# Designing a minibinder for an anti-sigma factor antagonist

The target is an anti-sigma factor antagonist from Rubrobacter xylanophilus.

Target sequence: MGILKVREEPGEVVVVGCEPGTALDAANSGELRERAGELLGRSSNLVFDMGGVTFLDSSAIGALVGLMRAARESGGDVRLARVGRDVRTIFELTRLDSVFGIYPSVAEAVRSFTESPGR

Starting binder: DEIDLEEAIEYLRRLLKELESGDIDARKLSFEEKLDILTKIFRILREVRRRRGGDEEKAKEILRLIAEIIHLVFGEEGMRKFLARFYDRQ

Folding the sequences together gives this model.
């Protein structure tokens, strides 16, 4: 039973999100690792919509970093939208906010690929 | 799902003691170790927020312990970031 919701946006961007109220952790973050090839096959320019995510643990953060690295190896990137307060704080303390592009909305994250195409 | 606040206090006290004694050298913590500490802290904070108006004495102790641990692991700048985000917009 999958927790990821995937949709395609104009400009060859794929948006990935979660069911509302999801705590993304070791019990369910494996889906992100398992589906990385599928997602990157659709596009190397990915937006992860964090709006449904209430919590992340270290396993989930590792999965996101892994996806980002794979996207960059394919010439794209993973950009984050709607990051909540707690996740933002964890990212700031660990400096992951300097590694990921973080945007207040999905639309802005999607548009960012037009202005700064993936690596 | 639900966290026992007394167990959270015991975990935080042990971690703080180990950091203060040097049994855990904060300067040598790996990225993954720092991340594990942070995610456990935020899981505990989530439970404290969930119990709003519950055991205020335990909540105060938890917050004090967390602030000290954040300061030891992430320094003054990290503490400032944590306090700005956590205490802003109650």

Every structure here is a prediction, and every change in binding is computed from it rather than measured.

## Variant 1

Q: What does tyrosine in place of Phe86, in the binder's fourth helix, do?

A: It ranks better and becomes the working design. Phenylalanine has no steady contact, whereas tyrosine rests against target Arg85 and Thr89 and hydrogen-bonds to target Asp86 and Thr89. The added hydroxyl probably lets the ring engage this polar patch.

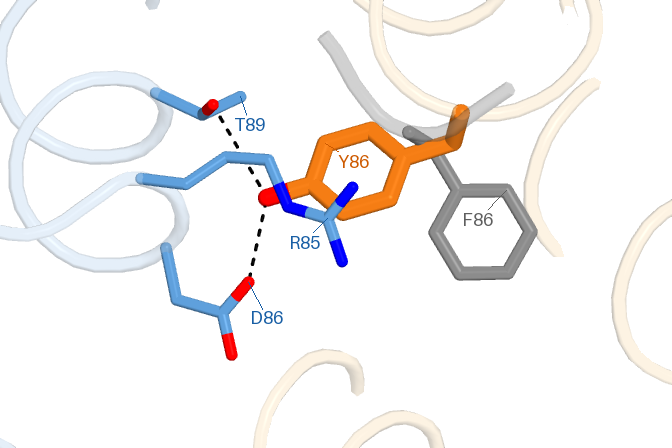
Binder Phe86 to tyrosine near target Arg85, Asp86 and Thr89, with the old side chain gray, the new one orange and target residues blue. The close-ups each come from a single predicted structure, whose polar contacts are dashed; the text follows the consensus of the predictions, so the two can differ.

## Variant 2

Q: How does the binder fare with histidine in place of Asp36 and methionine in place of Phe42, both in helix 2, plus proline in place of loop residue Arg52?

A: Predicted affinity is far lower, so the working design stands. His36 only grazes target Ser58, losing the aspartate's hydrogen bond, while Met42 keeps the ring's contacts with target Asp86, Thr89 and Ile90. Binder Tyr86 also loses some contacts. Position 52 has no steady contact either way, though proline could strain the loop; the cause is not isolated.

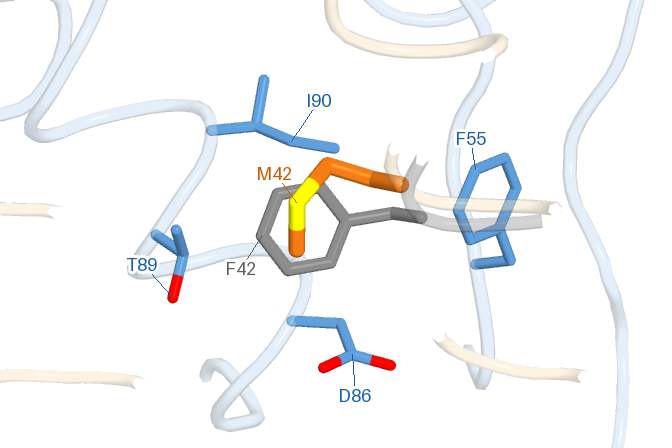
Binder Phe42 to methionine, with target Phe55, Asp86, Thr89 and Ile90.

## Variant 3

Q: Helix 2 takes proline in place of Leu35, tyrosine in place of Phe42 and methionine in place of Arg46, and helix 4 takes phenylalanine in place of Tyr86. What follows?

A: The variant ranks far worse and is dropped. It has no reliable docked structure, so only the old contacts offer clues. Leu35 lies against target Ser58 and Ile61, and proline could distort the helix there. The hydrogen bonds from Arg46 to target Thr54 and from the Tyr86 hydroxyl are also given up.

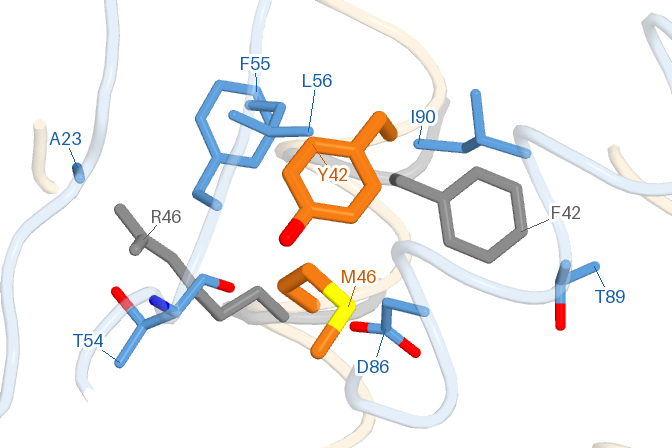
Binder Phe42 to tyrosine and Arg46 to methionine, laid onto the earlier pose near target Thr54, Phe55, Asp86 and Ile90.

## Variant 4

Q: What comes of glutamate in place of Leu38 and aspartate in place of Phe42 in helix 2, with tryptophan in place of Gly78 in helix 4?

A: The binder is predicted to bind far worse, and the model cannot place it with confidence. Leu38 covers target Ile90 and Leu93, and Phe42 lies beside target Asp86, so the acids plausibly bury charge and meet a like charge. Tryptophan may crowd a spot where glycine just brushes target Leu93. None is kept.

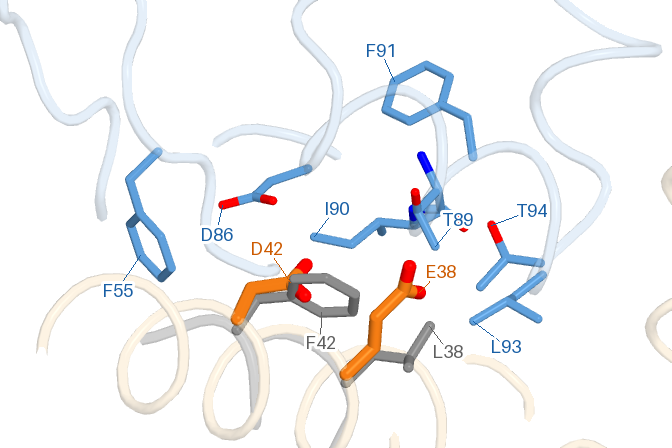
Binder Phe42 to aspartate and Leu38 to glutamate, laid onto the earlier pose near target Asp86, Ile90 and Leu93.

## Variant 5

Q: What about alanine in place of binder Glu18 (helix 1), Val48 (helix 2) and Arg85 (helix 4), with histidine in place of Arg46?

A: The ranking is about the same, and the working design stays. Positions 18 and 48 have no steady contacts. His46 gives up target Thr54 and Phe55, and Ala85 loses a salt bridge to target Glu92 but makes a backbone hydrogen bond with target Arg85. New contacts from binder Ile70 and Lys81 may compensate, or neither arginine may matter much.

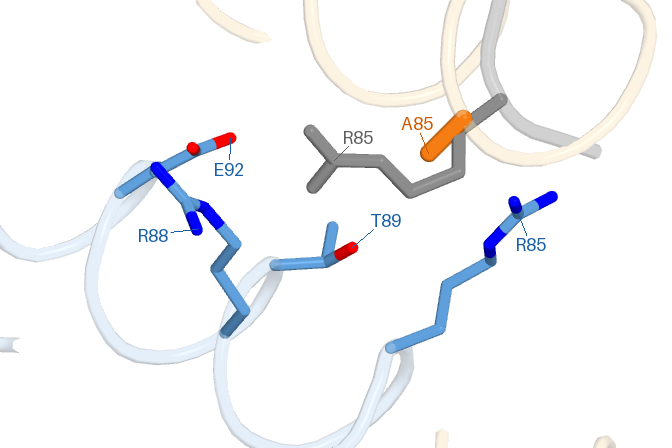
Binder Arg85 to alanine, with target Arg85, Arg88, Thr89 and Glu92.

## Variant 6

Q: How does helix 2 take arginine in place of Asp36, tyrosine in place of Leu38 and lysine in place of Arg49?

A: The modelled interaction gets far weaker, with no dependable pose, and the variant is discarded. Tyrosine may be too bulky where Leu38 meets target Ile90 and Leu93, and arginine may not reproduce the short hydrogen bond from Asp36 to target Ser58. Lysine preserves the charge that pairs with target Asp86.

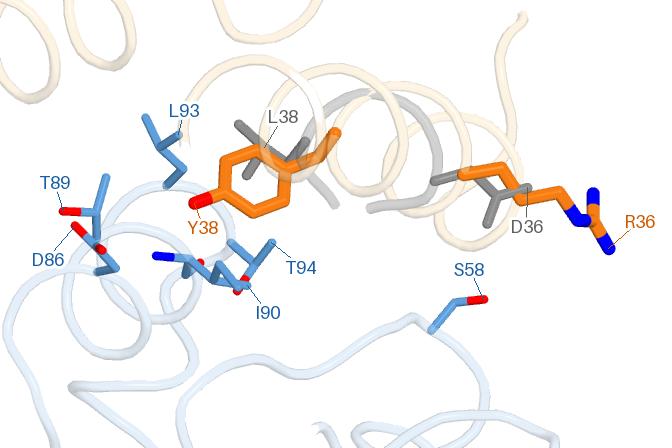
Binder Leu38 to tyrosine and Asp36 to arginine, near target Ser58, Ile90 and Leu93.

## Variant 7

Q: What happens with asparagine in place of Asp36, valine in place of Arg43, lysine in place of Arg49 and, in helix 3, threonine in place of Ile70?

A: This set ranks far worse and is not kept. No trustworthy complex emerges. Valine may be too short to reach target Phe55 as Arg43 does, and threonine adds polarity near target Leu93. Lys49 appears in variant 6 too, but is never tested alone.

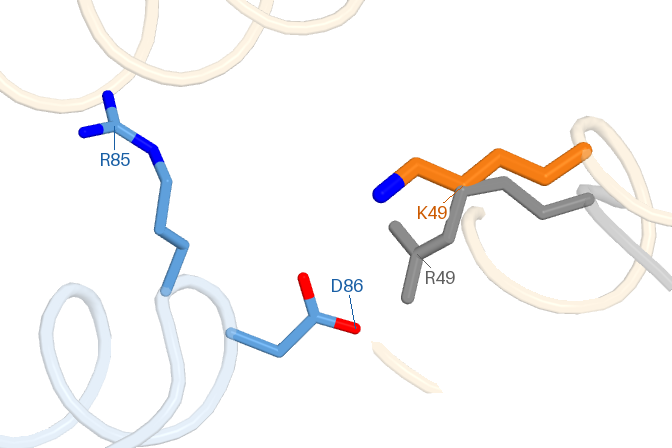
Binder Arg49 to lysine, with target Arg85 and Asp86.

## Variant 8

Q: Does methionine in place of Ile37, in helix 2, matter?

A: It is predicted to be harmless, but is not adopted. Neither side chain touches the target steadily, and a new contact between binder Ile70 and target Leu93 brings no clear gain.

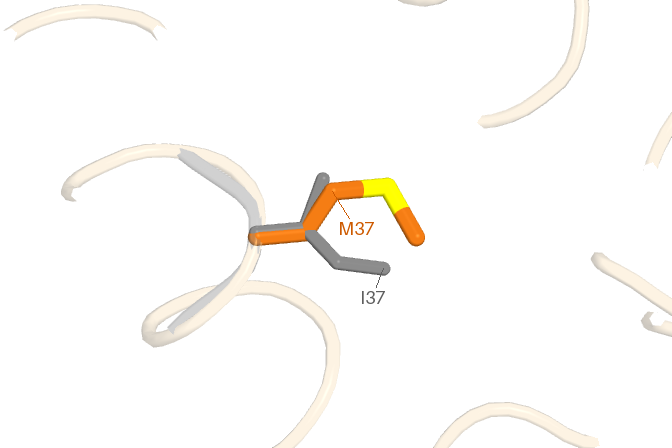
Binder Ile37 to methionine, with no target residue close enough to draw.

## Variant 9

Q: Along helix 2, what is the effect of isoleucine in place of Phe31, methionine in place of Leu38 and lysine in place of Thr39?

A: Predicted affinity is lower, and the mutations are left behind. Phe31 covers target Thr94 and Leu96, but isoleucine scarcely reaches Thr94. Met38 keeps target Leu93 and loses Ile90, while Lys39 lies on target Phe55 instead of Asp57. Thinner hydrophobic packing is a likely reason.

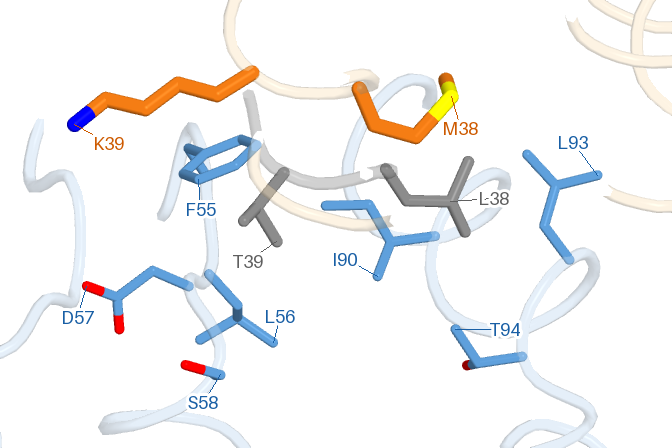
Binder Thr39 to lysine and Leu38 to methionine, near target Phe55, Asp57, Ile90 and Leu93.

## Variant 10

Q: What results from histidine in place of Asp36, methionine in place of Phe42, tyrosine in place of Arg46 and alanine in place of Gly78?

A: The modelled interaction gets stronger, and all four enter the working design. His36 hydrogen-bonds to target Ser58. Met42 keeps target Thr89 and Ile90 and exchanges Asp86 for Phe55, a good partner for a flexible nonpolar chain. Tyr46 lies against target Thr54 and Phe55, while Ala78 only skims Leu93. Binder Thr39 gains target Ile90 and a hydrogen bond to the Ser58 backbone.

No one mutation earns the credit. His36 and Met42 also occur in variant 2, so the accompanying mutations evidently matter, which casts suspicion on Pro52.

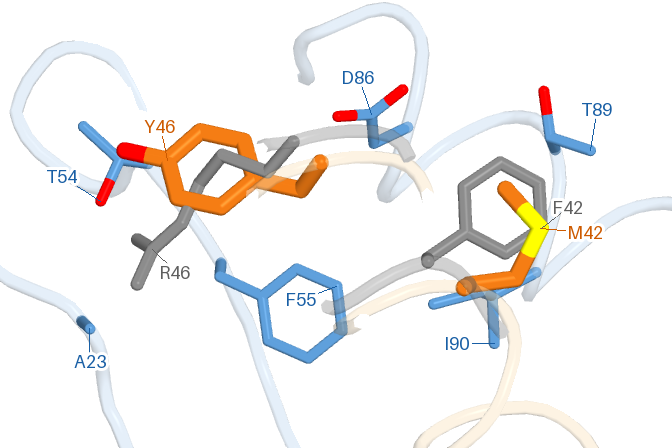
Binder Phe42 to methionine and Arg46 to tyrosine, near target Thr54, Phe55, Thr89 and Ile90.

## Variant 11

Q: What does aspartate in place of Glu6, in helix 1, change?

A: Predicted affinity hardly moves, so Glu6 stays. Neither acid has a steady target contact. The hydrogen bond from binder His36 to target Ser58 disappears, suggesting that it contributes little.

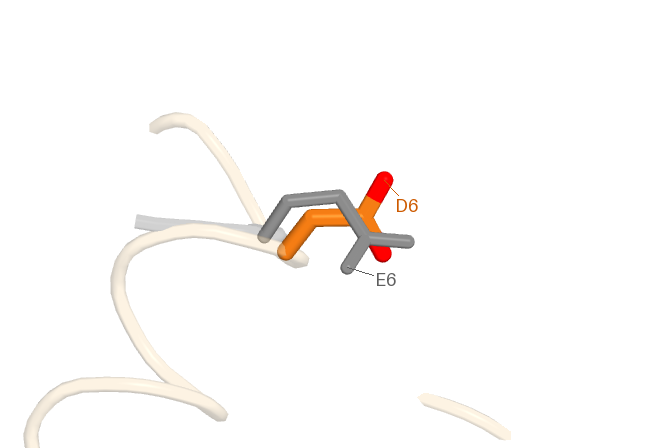
Binder Glu6 to aspartate, with no target residue within drawing range.

## Variant 12

Q: How does the binder do with tyrosine in place of Leu35, tryptophan in place of Ala78 and asparagine in place of Tyr86?

A: It ranks far worse, with its placement uncertain, and the working design holds. Large rings may not fit where Leu35 meets target Ser58 and Ile61, or where Ala78 approaches target Leu93. Asparagine probably cannot match the reach of Tyr86.

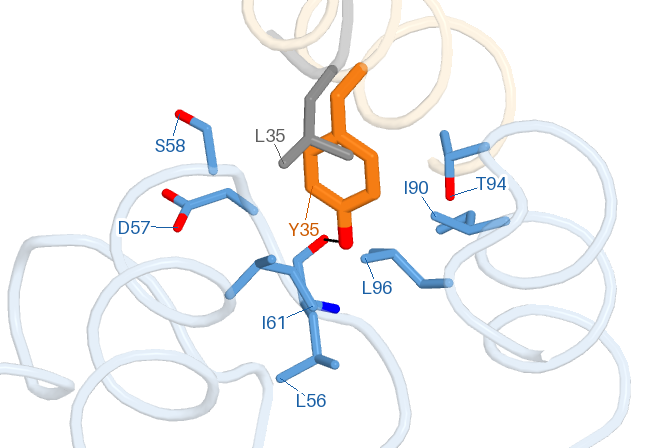
Binder Leu35 to tyrosine, near target Ser58, Ile61 and Leu96.

## Variant 13

Q: What does proline in place of Tyr46 do to the binder?

A: It ranks about level, and Tyr46 remains. Proline abandons target Thr54 and Phe55 and only brushes Asp86, while binder Lys81 gains target Leu93. Proline usually disrupts helices, and the contacts do not explain this tolerance, but the tyrosine appears dispensable.

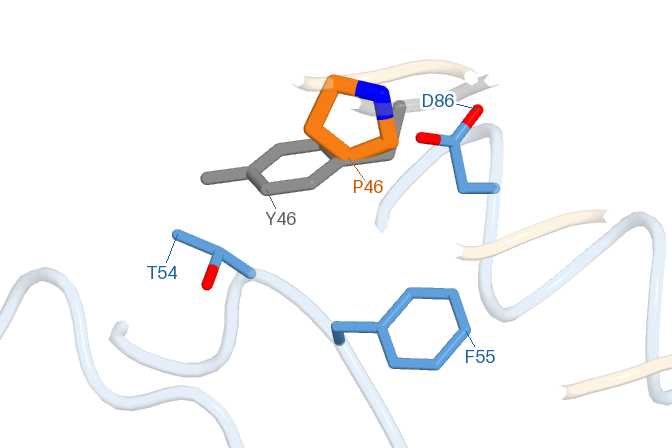
Binder Tyr46 to proline, with target Thr54, Phe55 and Asp86.

## Variant 14

Q: What follows from phenylalanine in place of both Leu35 and Leu38, with methionine in place of Arg43?

A: The combination is predicted to be very harmful and is set aside. The model settles on no convincing pose. The leucines fit against target Ile61, Ile90 and Leu93, where rigid rings may be too large despite being hydrophobic. Replacing Arg43, which rests on target Phe55, could also contribute.

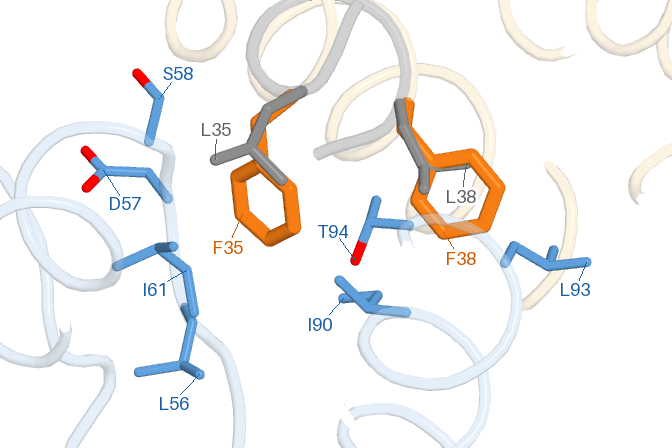
Binder Leu35 and Leu38 to phenylalanine, near target Ser58, Ile61, Ile90 and Leu93.

## Variant 15

Q: How does aspartate in place of binder Tyr86 compare?

A: It is predicted to bind worse, so tyrosine is retained. Aspartate forms a salt bridge with target Arg85, but loses the ring's packing and the hydrogen bonds to target Asp86 and Thr89. With variant 1, this suggests that the site favors ring and hydroxyl together.

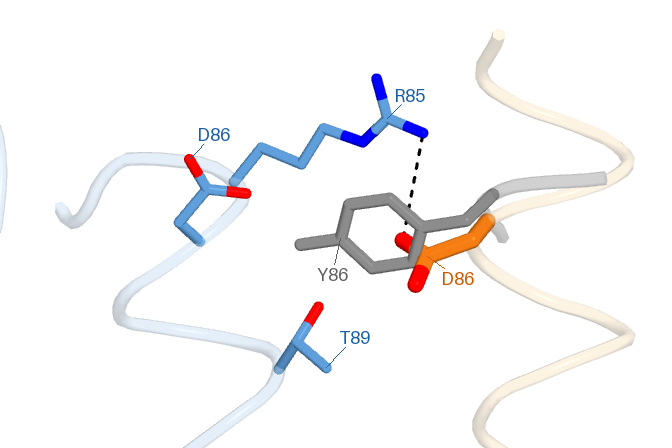
Binder Tyr86 to aspartate, with target Arg85, Asp86 and Thr89.

## Variant 16

Q: What about glutamine in place of Leu45 and glutamate in place of Arg49 in helix 2, with valine in place of binder Arg85?

A: Predicted affinity is higher, and this becomes the working design. Glu49 reverses the arginine's pairing, forming a salt bridge with target Arg85 while sitting near the like charge of target Asp86. Val85 still touches target Arg85 but gives up the bonds to target Thr89 and Glu92. Position 45 has no steady contact. Removing two positive charges near target Arg85 may help, though no mutation is isolated.

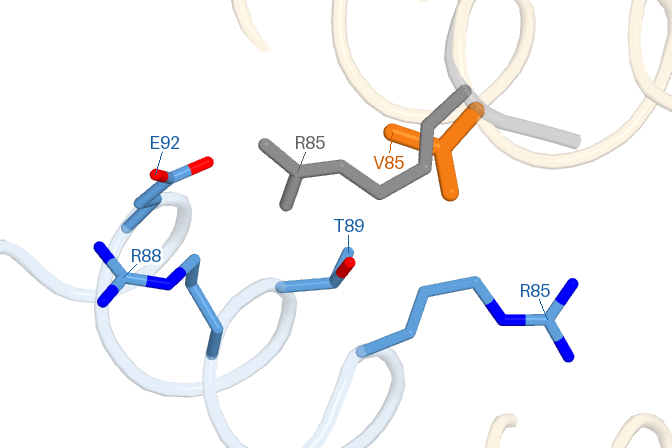
Binder Arg85 to valine, with target Arg85, Arg88, Thr89 and Glu92.

## Variant 17

Q: What is the effect of serine in place of Glu7 (helix 1), proline in place of Glu56 and valine in place of Leu72 (helix 3), and threonine in place of Val85?

A: The set is predicted to be harmless and is not carried forward. The first three positions lack steady target contacts, and threonine, similar in shape to valine, lies against target Arg85 just as valine does.

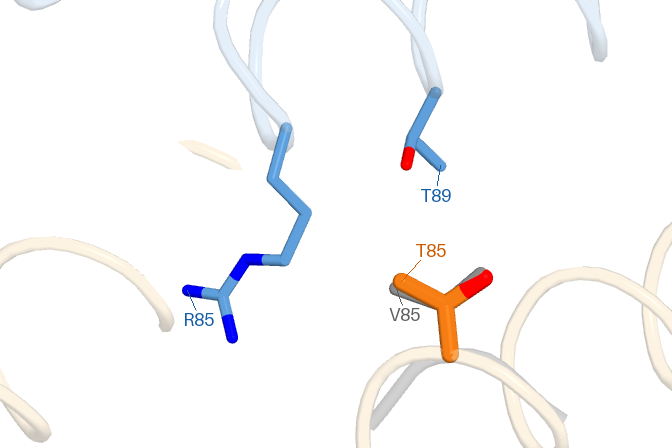
Binder Val85 to threonine, with target Arg85 and Thr89.

## Variant 18

Q: What comes of glycine in place of Glu57 (helix 3), tyrosine in place of Phe82 (helix 4) and isoleucine in place of loop residue Asp88?

A: The modelled interaction is about as strong as before, so the working design is unchanged. Binder positions 57 and 88 make no steady contact, and either ring at 82 only grazes target Leu93.

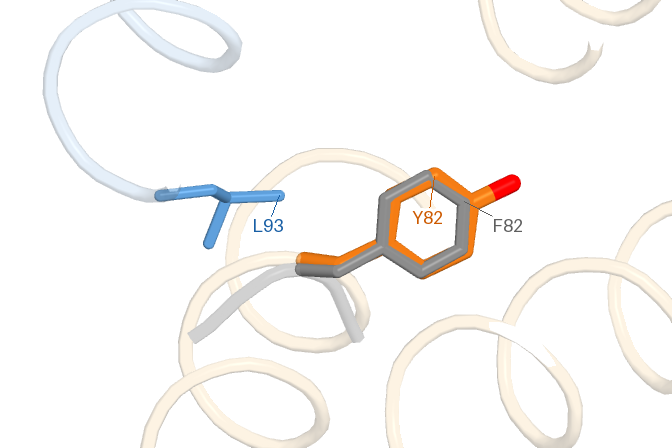
Binder Phe82 to tyrosine, with target Leu93.

## Variant 19

Q: What does tyrosine in place of Phe82 do alone?

A: It ranks about the same, and Phe82 stays. The ring still makes only glancing contact with target Leu93. Unlike at position 86, the added hydroxyl finds no partner on the target.

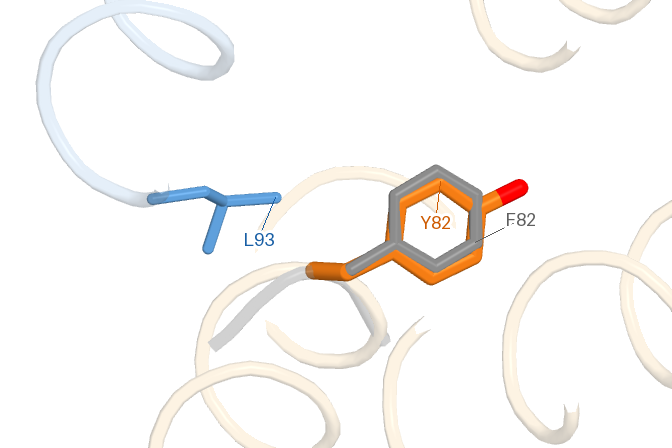
Binder Phe82 to tyrosine as a single mutation, with target Leu93.

## What the target wants

The best design is variant 16, which ranks far better than the start and has a confidently predicted interface. It carries His36, Met42, Gln45, Tyr46, Glu49, Ala78, Val85 and Tyr86.

Final binder: DEIDLEEAIEYLRRLLKELESGDIDARKLSFEEKLHILTKIMRIQYEVERRRGGDEEKAKEILRLIAEIIHLVFGEEAMRKFLAVYYDRQ

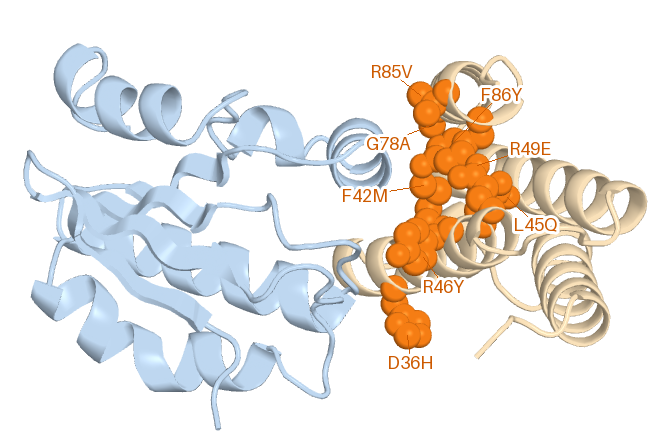
The final complex, with the target pale blue, the binder pale orange and side chains that differ from the start as orange spheres.

The predictions favor a closely fitted nonpolar face on binder helix 2: Phe31 on target Thr94 and Leu96, Leu35 on Ser58 and Ile61, Leu38 on Ile90 and Leu93, and methionine or phenylalanine at 42 on Thr89 and Ile90. Beside it, small polar Thr39 meets target Asp57 and Ser58, and the long Arg43 reaches target Phe55.

At the polar patch of target Arg85, Asp86 and Thr89, binder Tyr86 has the clearest support, outranking both phenylalanine and aspartate in single mutations. Glu49 with an uncharged residue at binder position 85 is favored as part of a combination, while position 46 tolerates varied side chains.

The predictions argue against rings or proline at 35, rings or charge at 38, an acid at 42 and tryptophan at 78, although each of these appears only alongside other mutations.